Q: The target is the acyl-CoA thioester hydrolase YbgC: MYINRTNIRVRYVETDQMGIVHHSNYYIWFEVGRTEFIKDSGMTYTEIEKEKIMFPVVESGCKYIEGAKYEDKLIIETFIEKLTPAKAIFSYNIIRERDNKILAKGSTTHAFVDSETFRVVNLKKKNPEIWRKLTKLYSPE

The starting nanobody, numbered sequentially along its chain, is: QLQLVESGGGLVQAGGSMRLSCAASRNVDLAIMGWHRQAPGKQRELVAKIYDGRTSYADSVKGRFTISRDNTKNTVYLQMNSLKVEDTAVYYCAALDAGSLGFYWGQGTQVTVSS

Predicted starting complex, target first:
Amino acid sequence: MYINRTNIRVRYVETDQMGIVHHSNYYIWFEVGRTEFIKDSGMTYTEIEKEKIMFPVVESGCKYIEGAKYEDKLIIETFIEKLTPAKAIFSYNIIRERDNKILAKGSTTHAFVDSETFRVVNLKKKNPEIWRKLTKLYSPE
Amino acid sequence: QLQLVESGGGLVQAGGSMRLSCAASRNVDLAIMGWHRQAPGKQRELVAKIYDGRTSYADSVKGRFTISRDNTKNTVYLQMNSLKVEDTAVYYCAALDAGSLGFYWGQGTQVTVSS
Repeated sequence: MYINRTNIRVRYVETDQMGIVHHSNYYIWFEVGRTEFIKDSGMTYTEIEKEKIMFPVVESGCKYIEGAKYEDKLIIETFIEKLTPAKAIFSYNIIRERDNKILAKGSTTHAFVDSETFRVVNLKKKNPEIWRKLTKLYSPE
Repeated sequence: QLQLVESGGGLVQAGGSMRLSCAASRNVDLAIMGWHRQAPGKQRELVAKIYDGRTSYADSVKGRFTISRDNTKNTVYLQMNSLKVEDTAVYYCAALDAGSLGFYWGQGTQVTVSS
């Protein structure tokens, strides 16, 4: 199983008046981790869109264990939990660097879509090269 | 189920401007939204799309058309400037609802650009 690890620091704009991160910002961090994960496969979102493919989020969730605070240094762990020709499920751990505590666990489910027609596609058939690059980073559960 | 209603089409002189609106019956913040057009005798083509704050445009309209959204009104806009006779078409609002993966069209609005 391939895991991307991306470092971030909690910014002031991400926090409330008490310095605690609003839960909606965790999904922004998931997007950061997913973007870096896709780069590890040898692709960027821009390159994938030139191939007329998009990965819209169909479903998402987050389990909040402990709040992140302003200036916390975090590690975003990102991996593909499930990959089929029809969908990808990414999983995320948000880890506080100083004590390695998991602060949140997340998941996003993505459909594969033709970016011009807006139709769902079978990725393996529509673009075998993108399919192959994703499967290189996917592991059986 | 999602309903899309276009408005703002009509007759405009070449070089003019027009703004199309697409009102959605519910929140579409997470949807892929776009405008397609179909000129007489031609295939329907994507003109502009917006998803997660990112926009893209067909080469034929780049620099002249702008897609935007107002999340408070569940409405997507297409601002069309420097209109050409070649822009004459029926313009359709389209959505892929990420939650249901349902795909939806509006009924279309005619845009006619006269010389």

A: All structures and binding effects here are computational predictions, with no experimental measurements behind them.

Q: What happens with the binder substitutions Gly34 to Arg in CDR1 and Gly99 to Ala in CDR3?

A: The pair is predicted to weaken binding greatly. Gly34 only grazes target Phe118, as Gly99 does target Val58, and the variant cannot be placed reliably. Either site may lack room for a side chain, but the two effects cannot be separated.

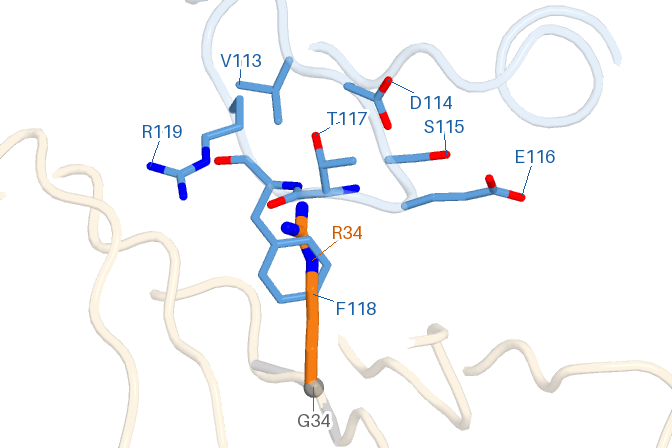
Gly34 to Arg is overlaid on the earlier pose near target Glu116 and Phe118, with the old side chain gray, the new one orange and target residues blue. Each close-up shows one of several predicted models, with close polar atoms joined by dashes; the discussion ignores those that don't recur across predictions.

Q: What about Lys49 to Arg in CDR2 with Leu96 to Gln in CDR3?

A: This badly underperforms the starting design in silico. Binder Lys49 forms a salt bridge with target Glu49 and rests against Met54 and Phe118, while Leu96 meets target Val113 and Phe118. The variant has no dependable pose. Arginine keeps the charge but changes the shape, and glutamine brings polarity to a hydrophobic patch, so either could be responsible.

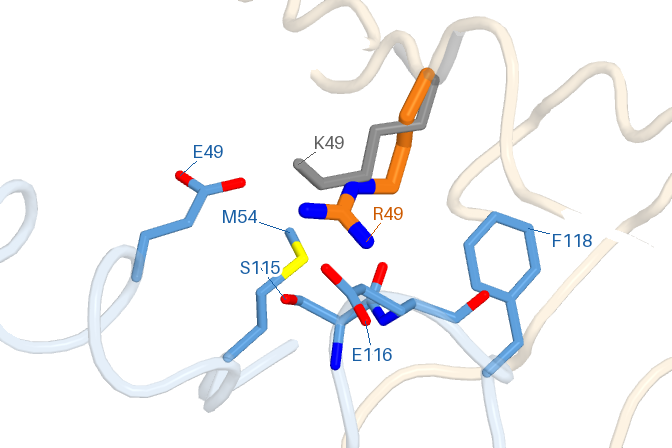
Lys49 to Arg is overlaid on the earlier pose near target Glu49, Met54 and Phe118.

Q: And Met33 to Ile in CDR1 with Leu96 to Phe?

A: This step is predicted to strengthen binding greatly, and it becomes the running best. Phe96 keeps leucine's contacts and adds target Pro56, Val58 and Val120, although binder Leu101 loses target Ala111. Residue 33 only brushes target Phe118 either way. The broad ring covering more hydrophobic surface is a plausible explanation, but this step alone does not isolate it.

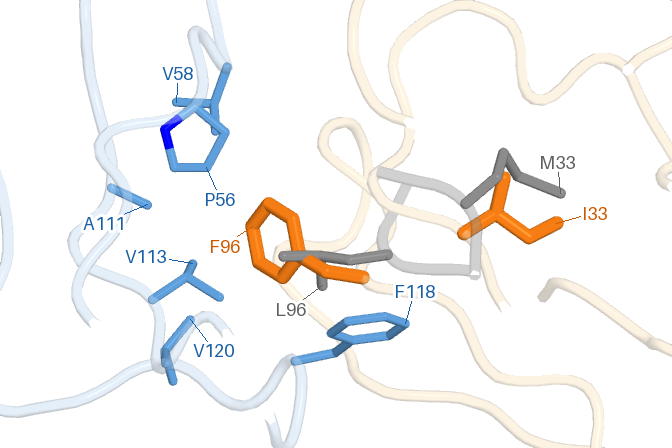
Leu96 to Phe and Met33 to Ile are shown with target Pro56, Val58, Val113, Phe118 and Val120.

Q: How does Lys49 to Leu fare on that background?

A: It is predicted to be harmful, so lysine stays. Leucine still touches target Met54 and Phe118 but cannot form the salt bridge to Glu49. The pose shifts and gains some contacts, while binder Leu46 leaves target Glu116 and Phe118, and binder Tyr51 loses its hydrogen bond to the target backbone. The charge pair may help hold the nanobody in position.

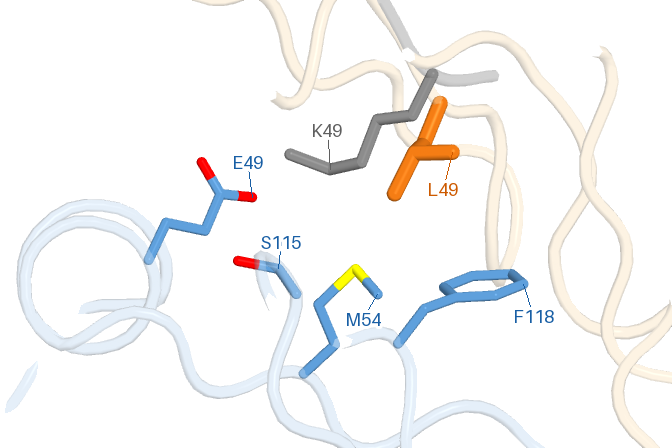
Lys49 to Leu is shown with target Glu49, Met54 and Phe118.

Q: What do Ala94 to Val and Ala98 to Met do in CDR3?

A: Together they are predicted to destabilize the complex severely. Ala94 sits against target Phe118 and Ala98 against target Val58, and no convincing pose emerges once both are enlarged. Crowding at one or both sites is a reasonable guess.

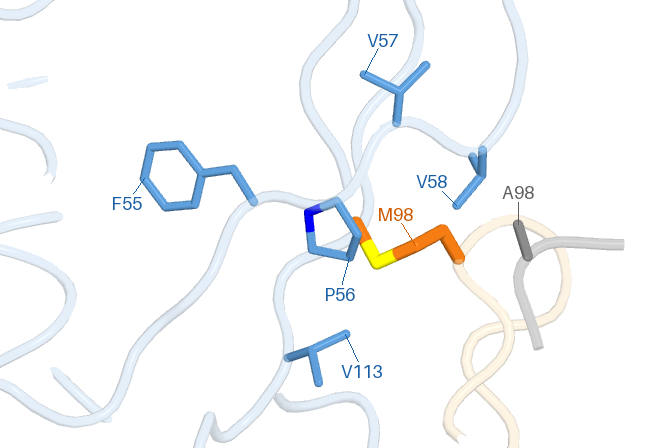
Ala98 to Met is overlaid on the earlier pose near target Pro56, Val57 and Val58.

Q: What about Ile32 to Val in CDR1 with Leu101 to Ile in CDR3?

A: The variant is far inferior by the score. Ile32 nestles among target Met54, Pro56, Val113 and Phe118, and Leu101 touches target Val58. Both replacements remain hydrophobic, yet the binder's placement becomes uncertain, suggesting that exact shape matters at one site or both.

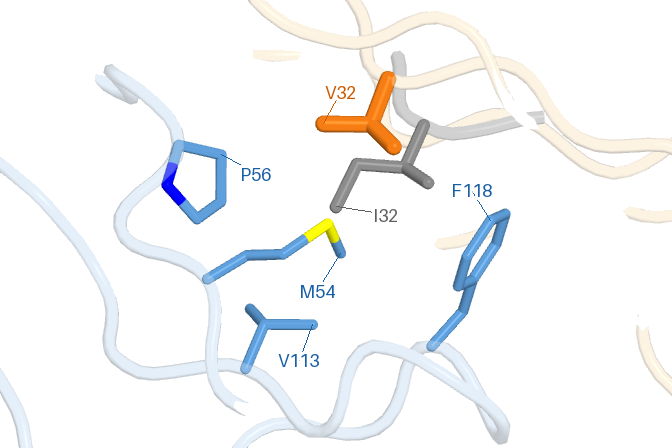
Ile32 to Val is shown with target Met54, Pro56, Val113 and Phe118.

Q: And Leu101 to Tyr alone?

A: It is predicted to be harmless but no improvement, so leucine stays. Tyrosine keeps target Val58 and also reaches Ala111 and Val120. The contacts do not explain why this wider reach earns nothing.

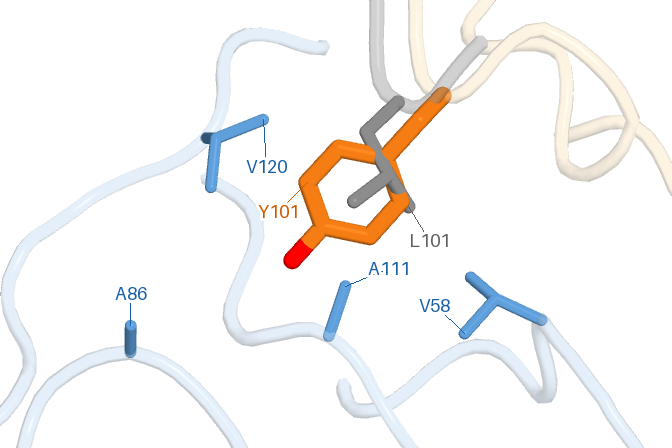
Leu101 to Tyr is shown with target Val58, Ala111 and Val120.

Q: What follows from Tyr51 to Arg in CDR2?

A: Binding is predicted to weaken sharply. Tyrosine lies against target Met54 and Pro56 and hydrogen-bonds to the backbone of Val57, whereas the arginine variant finds no trustworthy pose. A flexible, charged chain probably cannot replace a flat ring that both covers nonpolar surface and positions a hydroxyl.

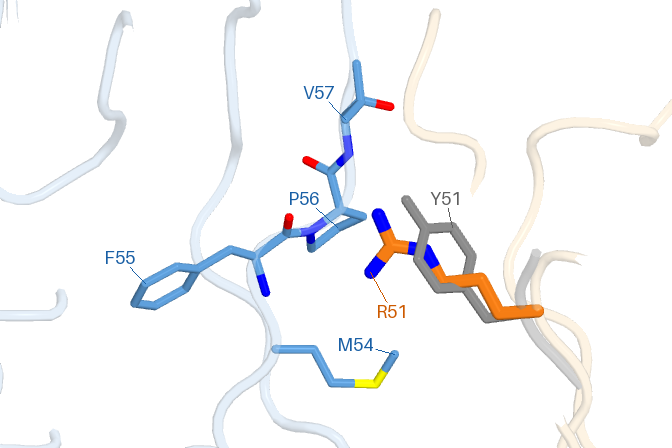
Tyr51 to Arg is overlaid on the earlier pose near target Met54, Pro56 and Val57.

Q: How about Phe103 to Val in CDR3?

A: It outperforms the running best in silico and is carried forward. Phenylalanine contacts target Thr117, Phe118 and Arg119, and valine keeps only the latter two. A compact side chain may fit more comfortably, though the lost contact does not itself explain the gain.

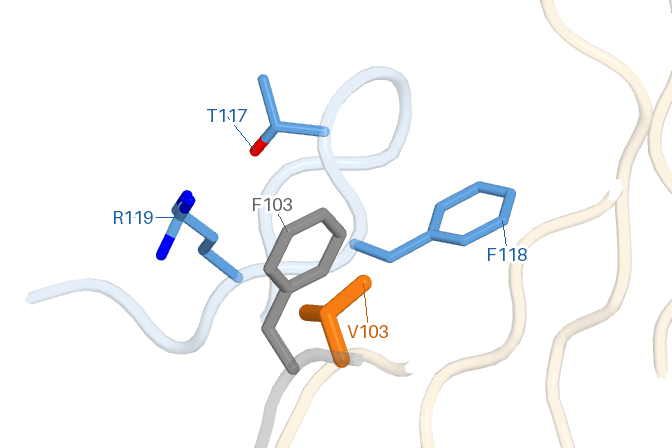
Phe103 to Val is shown with target Thr117, Phe118 and Arg119.

Q: What does Leu101 to Met do?

A: Predicted binding is essentially unchanged, and leucine is retained. Methionine trades target Val58 for Val120. Taken with the tyrosine result, this suggests that the position accepts several large side chains without depending on any particular contact.

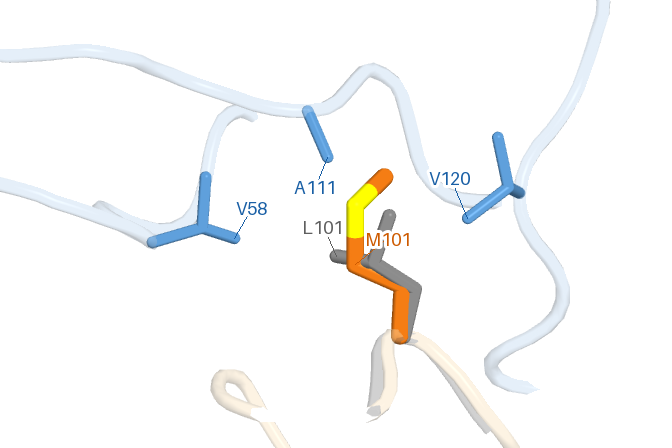
Leu101 to Met is shown with target Val58, Ala111 and Val120.

Q: And changing Ile33 back to Met?

A: The reversal is neutral by the score, so isoleucine remains. Both residues merely skim target Phe118. This points to Phe96 as the source of the earlier gain, when the two positions change together.

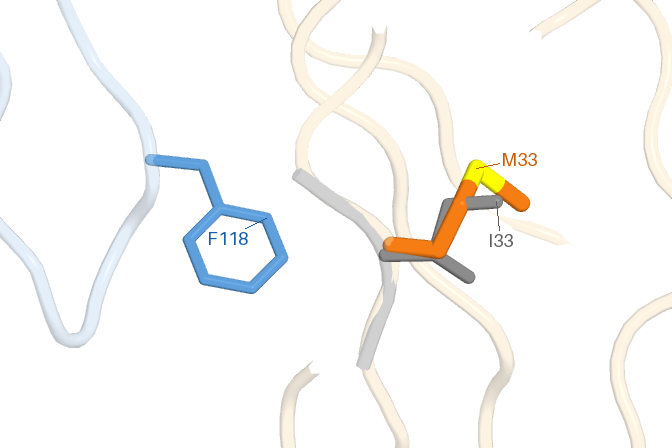
Ile33 to Met is shown with target Phe118.

Q: What about Gly34 to Asp with Tyr51 to Ala?

A: The combination is predicted to be very harmful. No reliable pose remains. Alanine lacks the ring and hydroxyl that engage target Met54, Pro56 and Val57, while aspartate would put a charge near target Phe118. Either substitution might account for the result.

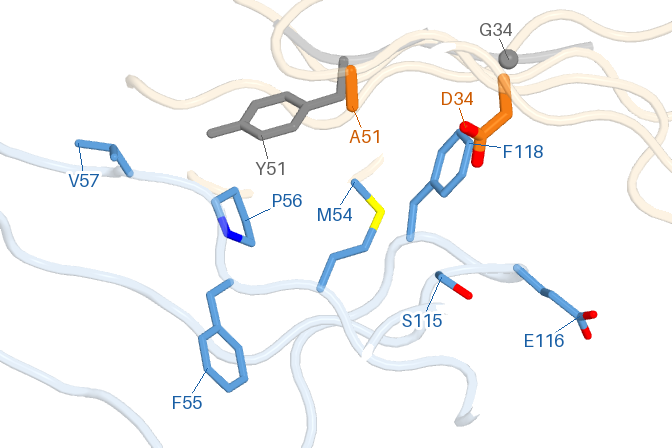
Tyr51 to Ala and Gly34 to Asp are overlaid on the earlier pose near target Met54, Pro56, Val57 and Phe118.

Q: How do Ala31 to Pro in CDR1 and Asp52 to Met in CDR2 fare?

A: They are predicted to stabilize the complex, and both join the running best. Ala31 has no steady contact, whereas Pro31 meets target Pro56. Asp52 holds a negative charge near the similarly charged target Glu31, whereas Met52 rests against that glutamate and target Tyr45. Relieved repulsion and added packing may both contribute, and neither substitution can be credited alone.

Meanwhile, binder Tyr51 moves its hydrogen bond to the backbone of target Phe55, binder Arg54 loses its salt bridge to target Glu31, and Phe96 loses contact with target Phe118.

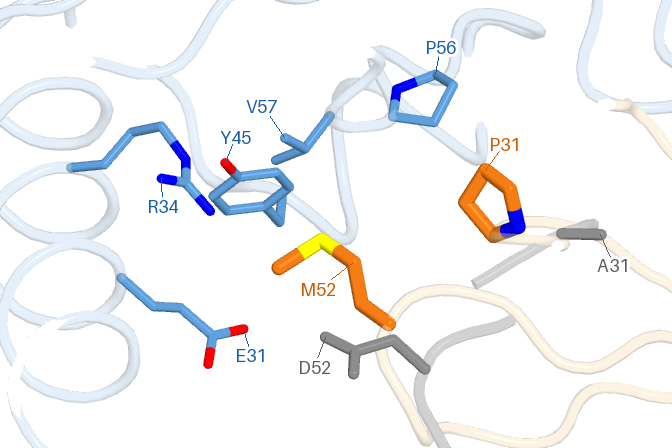
Asp52 to Met and Ala31 to Pro are shown with target Glu31, Tyr45 and Pro56.

Q: What happens with Ile32 to Met and Phe96 to Val?

A: This step underperforms heavily in silico. Both original residues press on target Pro56 and Val113, with Phe96 also covering Val58 and Val120, and the variant has no well-defined pose. Reshaping one and shrinking the other may disrupt their shared hydrophobic cluster.

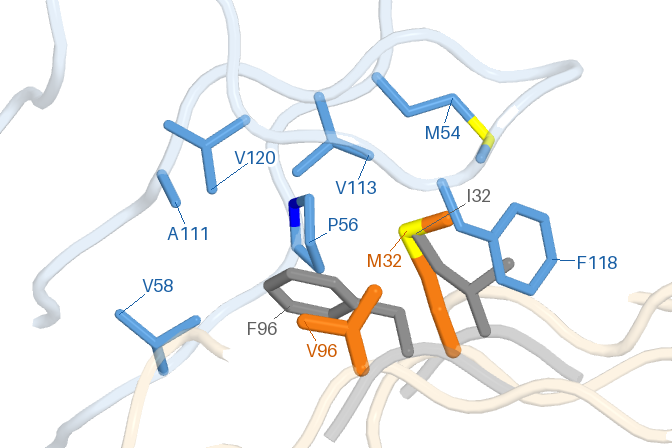
Ile32 to Met and Phe96 to Val are shown with target Met54, Pro56, Val58, Val113 and Phe118.

Q: And Lys49 to His with Phe96 to Leu?

A: The pair is inferior by the score. Histidine keeps target Met54 and Phe118 but loses the salt bridge to Glu49, and leucine makes only glancing contact with target Pro56, Val113 and Phe118. Binder Met52 gains target Pro56 and Val57, and binder Arg54 regains its salt bridge, apparently without making up the difference.

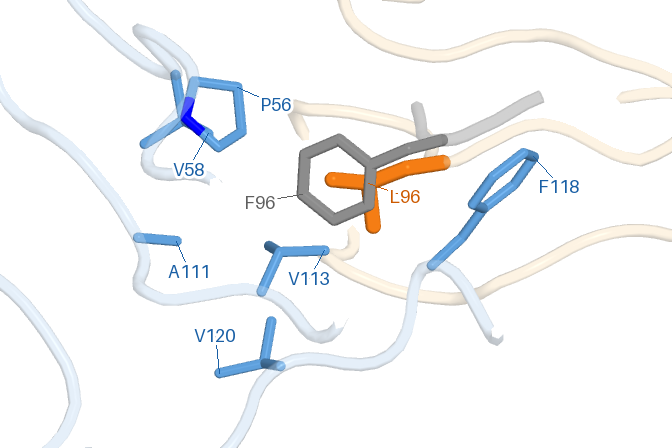
Phe96 to Leu is shown with target Pro56, Val58, Val113 and Val120.

Q: What does Ile32 to Met do by itself?

A: It is predicted to weaken binding greatly, so isoleucine stays. Methionine touches the same target residues, Met54, Pro56, Val113 and Phe118, and binder Phe96 even regains Phe118, so the contacts do not explain the loss. Isoleucine may offer a combination of length and branching that neither methionine nor valine matches.

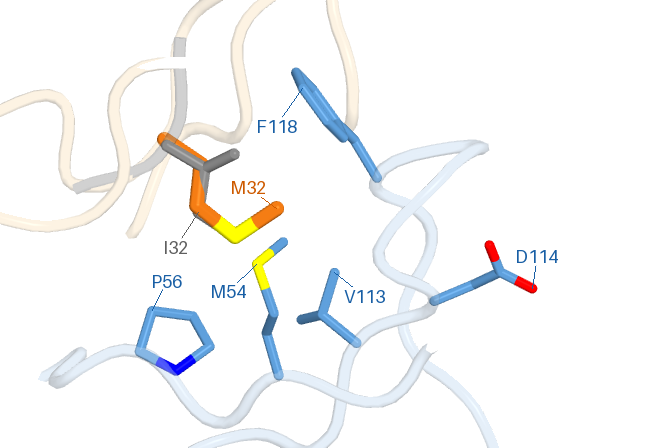
Ile32 to Met is shown with target Met54, Pro56, Val113 and Phe118.

Q: Which design is best overall?

A: It carries Ala31 to Pro, Met33 to Ile, Asp52 to Met, Leu96 to Phe and Phe103 to Val. It far outperforms the start in silico, and its interface is confidently predicted.

Its sequence is: QLQLVESGGGLVQAGGSMRLSCAASRNVDLPIIGWHRQAPGKQRELVAKIYMGRTSYADSVKGRFTISRDNTKNTVYLQMNSLKVEDTAVYYCAAFDAGSLGVYWGQGTQVTVSS

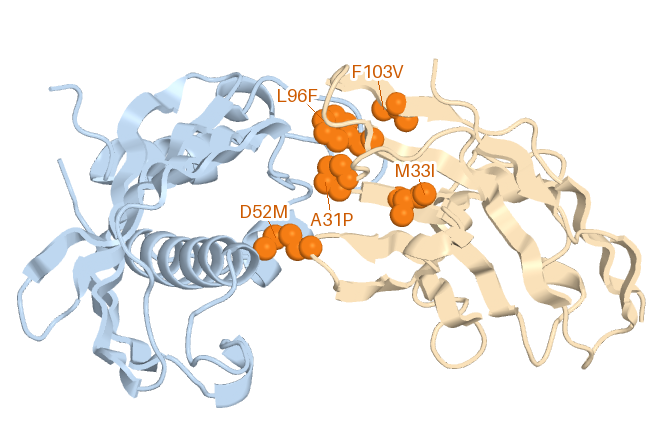
The final complex is shown with the target pale blue, the binder pale orange and the side chains that differ from the start as orange spheres.

Q: What does this target want from a binder?

A: The predictions favor closely fitted hydrophobic coverage of target Met54, Pro56, Val58, Val113, Phe118 and Val120. On the binder, that means branched Ile32, aromatic Phe96, Tyr51 with its hydrogen bond to the target backbone, and Lys49 paired with target Glu49. Framework His36 and Leu46 also meet target Glu116 and Phe118, though neither is varied. Compact Val103 is preferred to phenylalanine, and Pro31 with uncharged Met52 is favored as a pair. Binder positions 33 and 101 show some tolerance.

The predictions argue against methionine at binder position 32, replacing the rings at 51 or 96, and giving up the salt bridge at 49. They also favor keeping Gly34, Ala94, Ala98 and Gly99 small, although that evidence comes only from paired substitutions.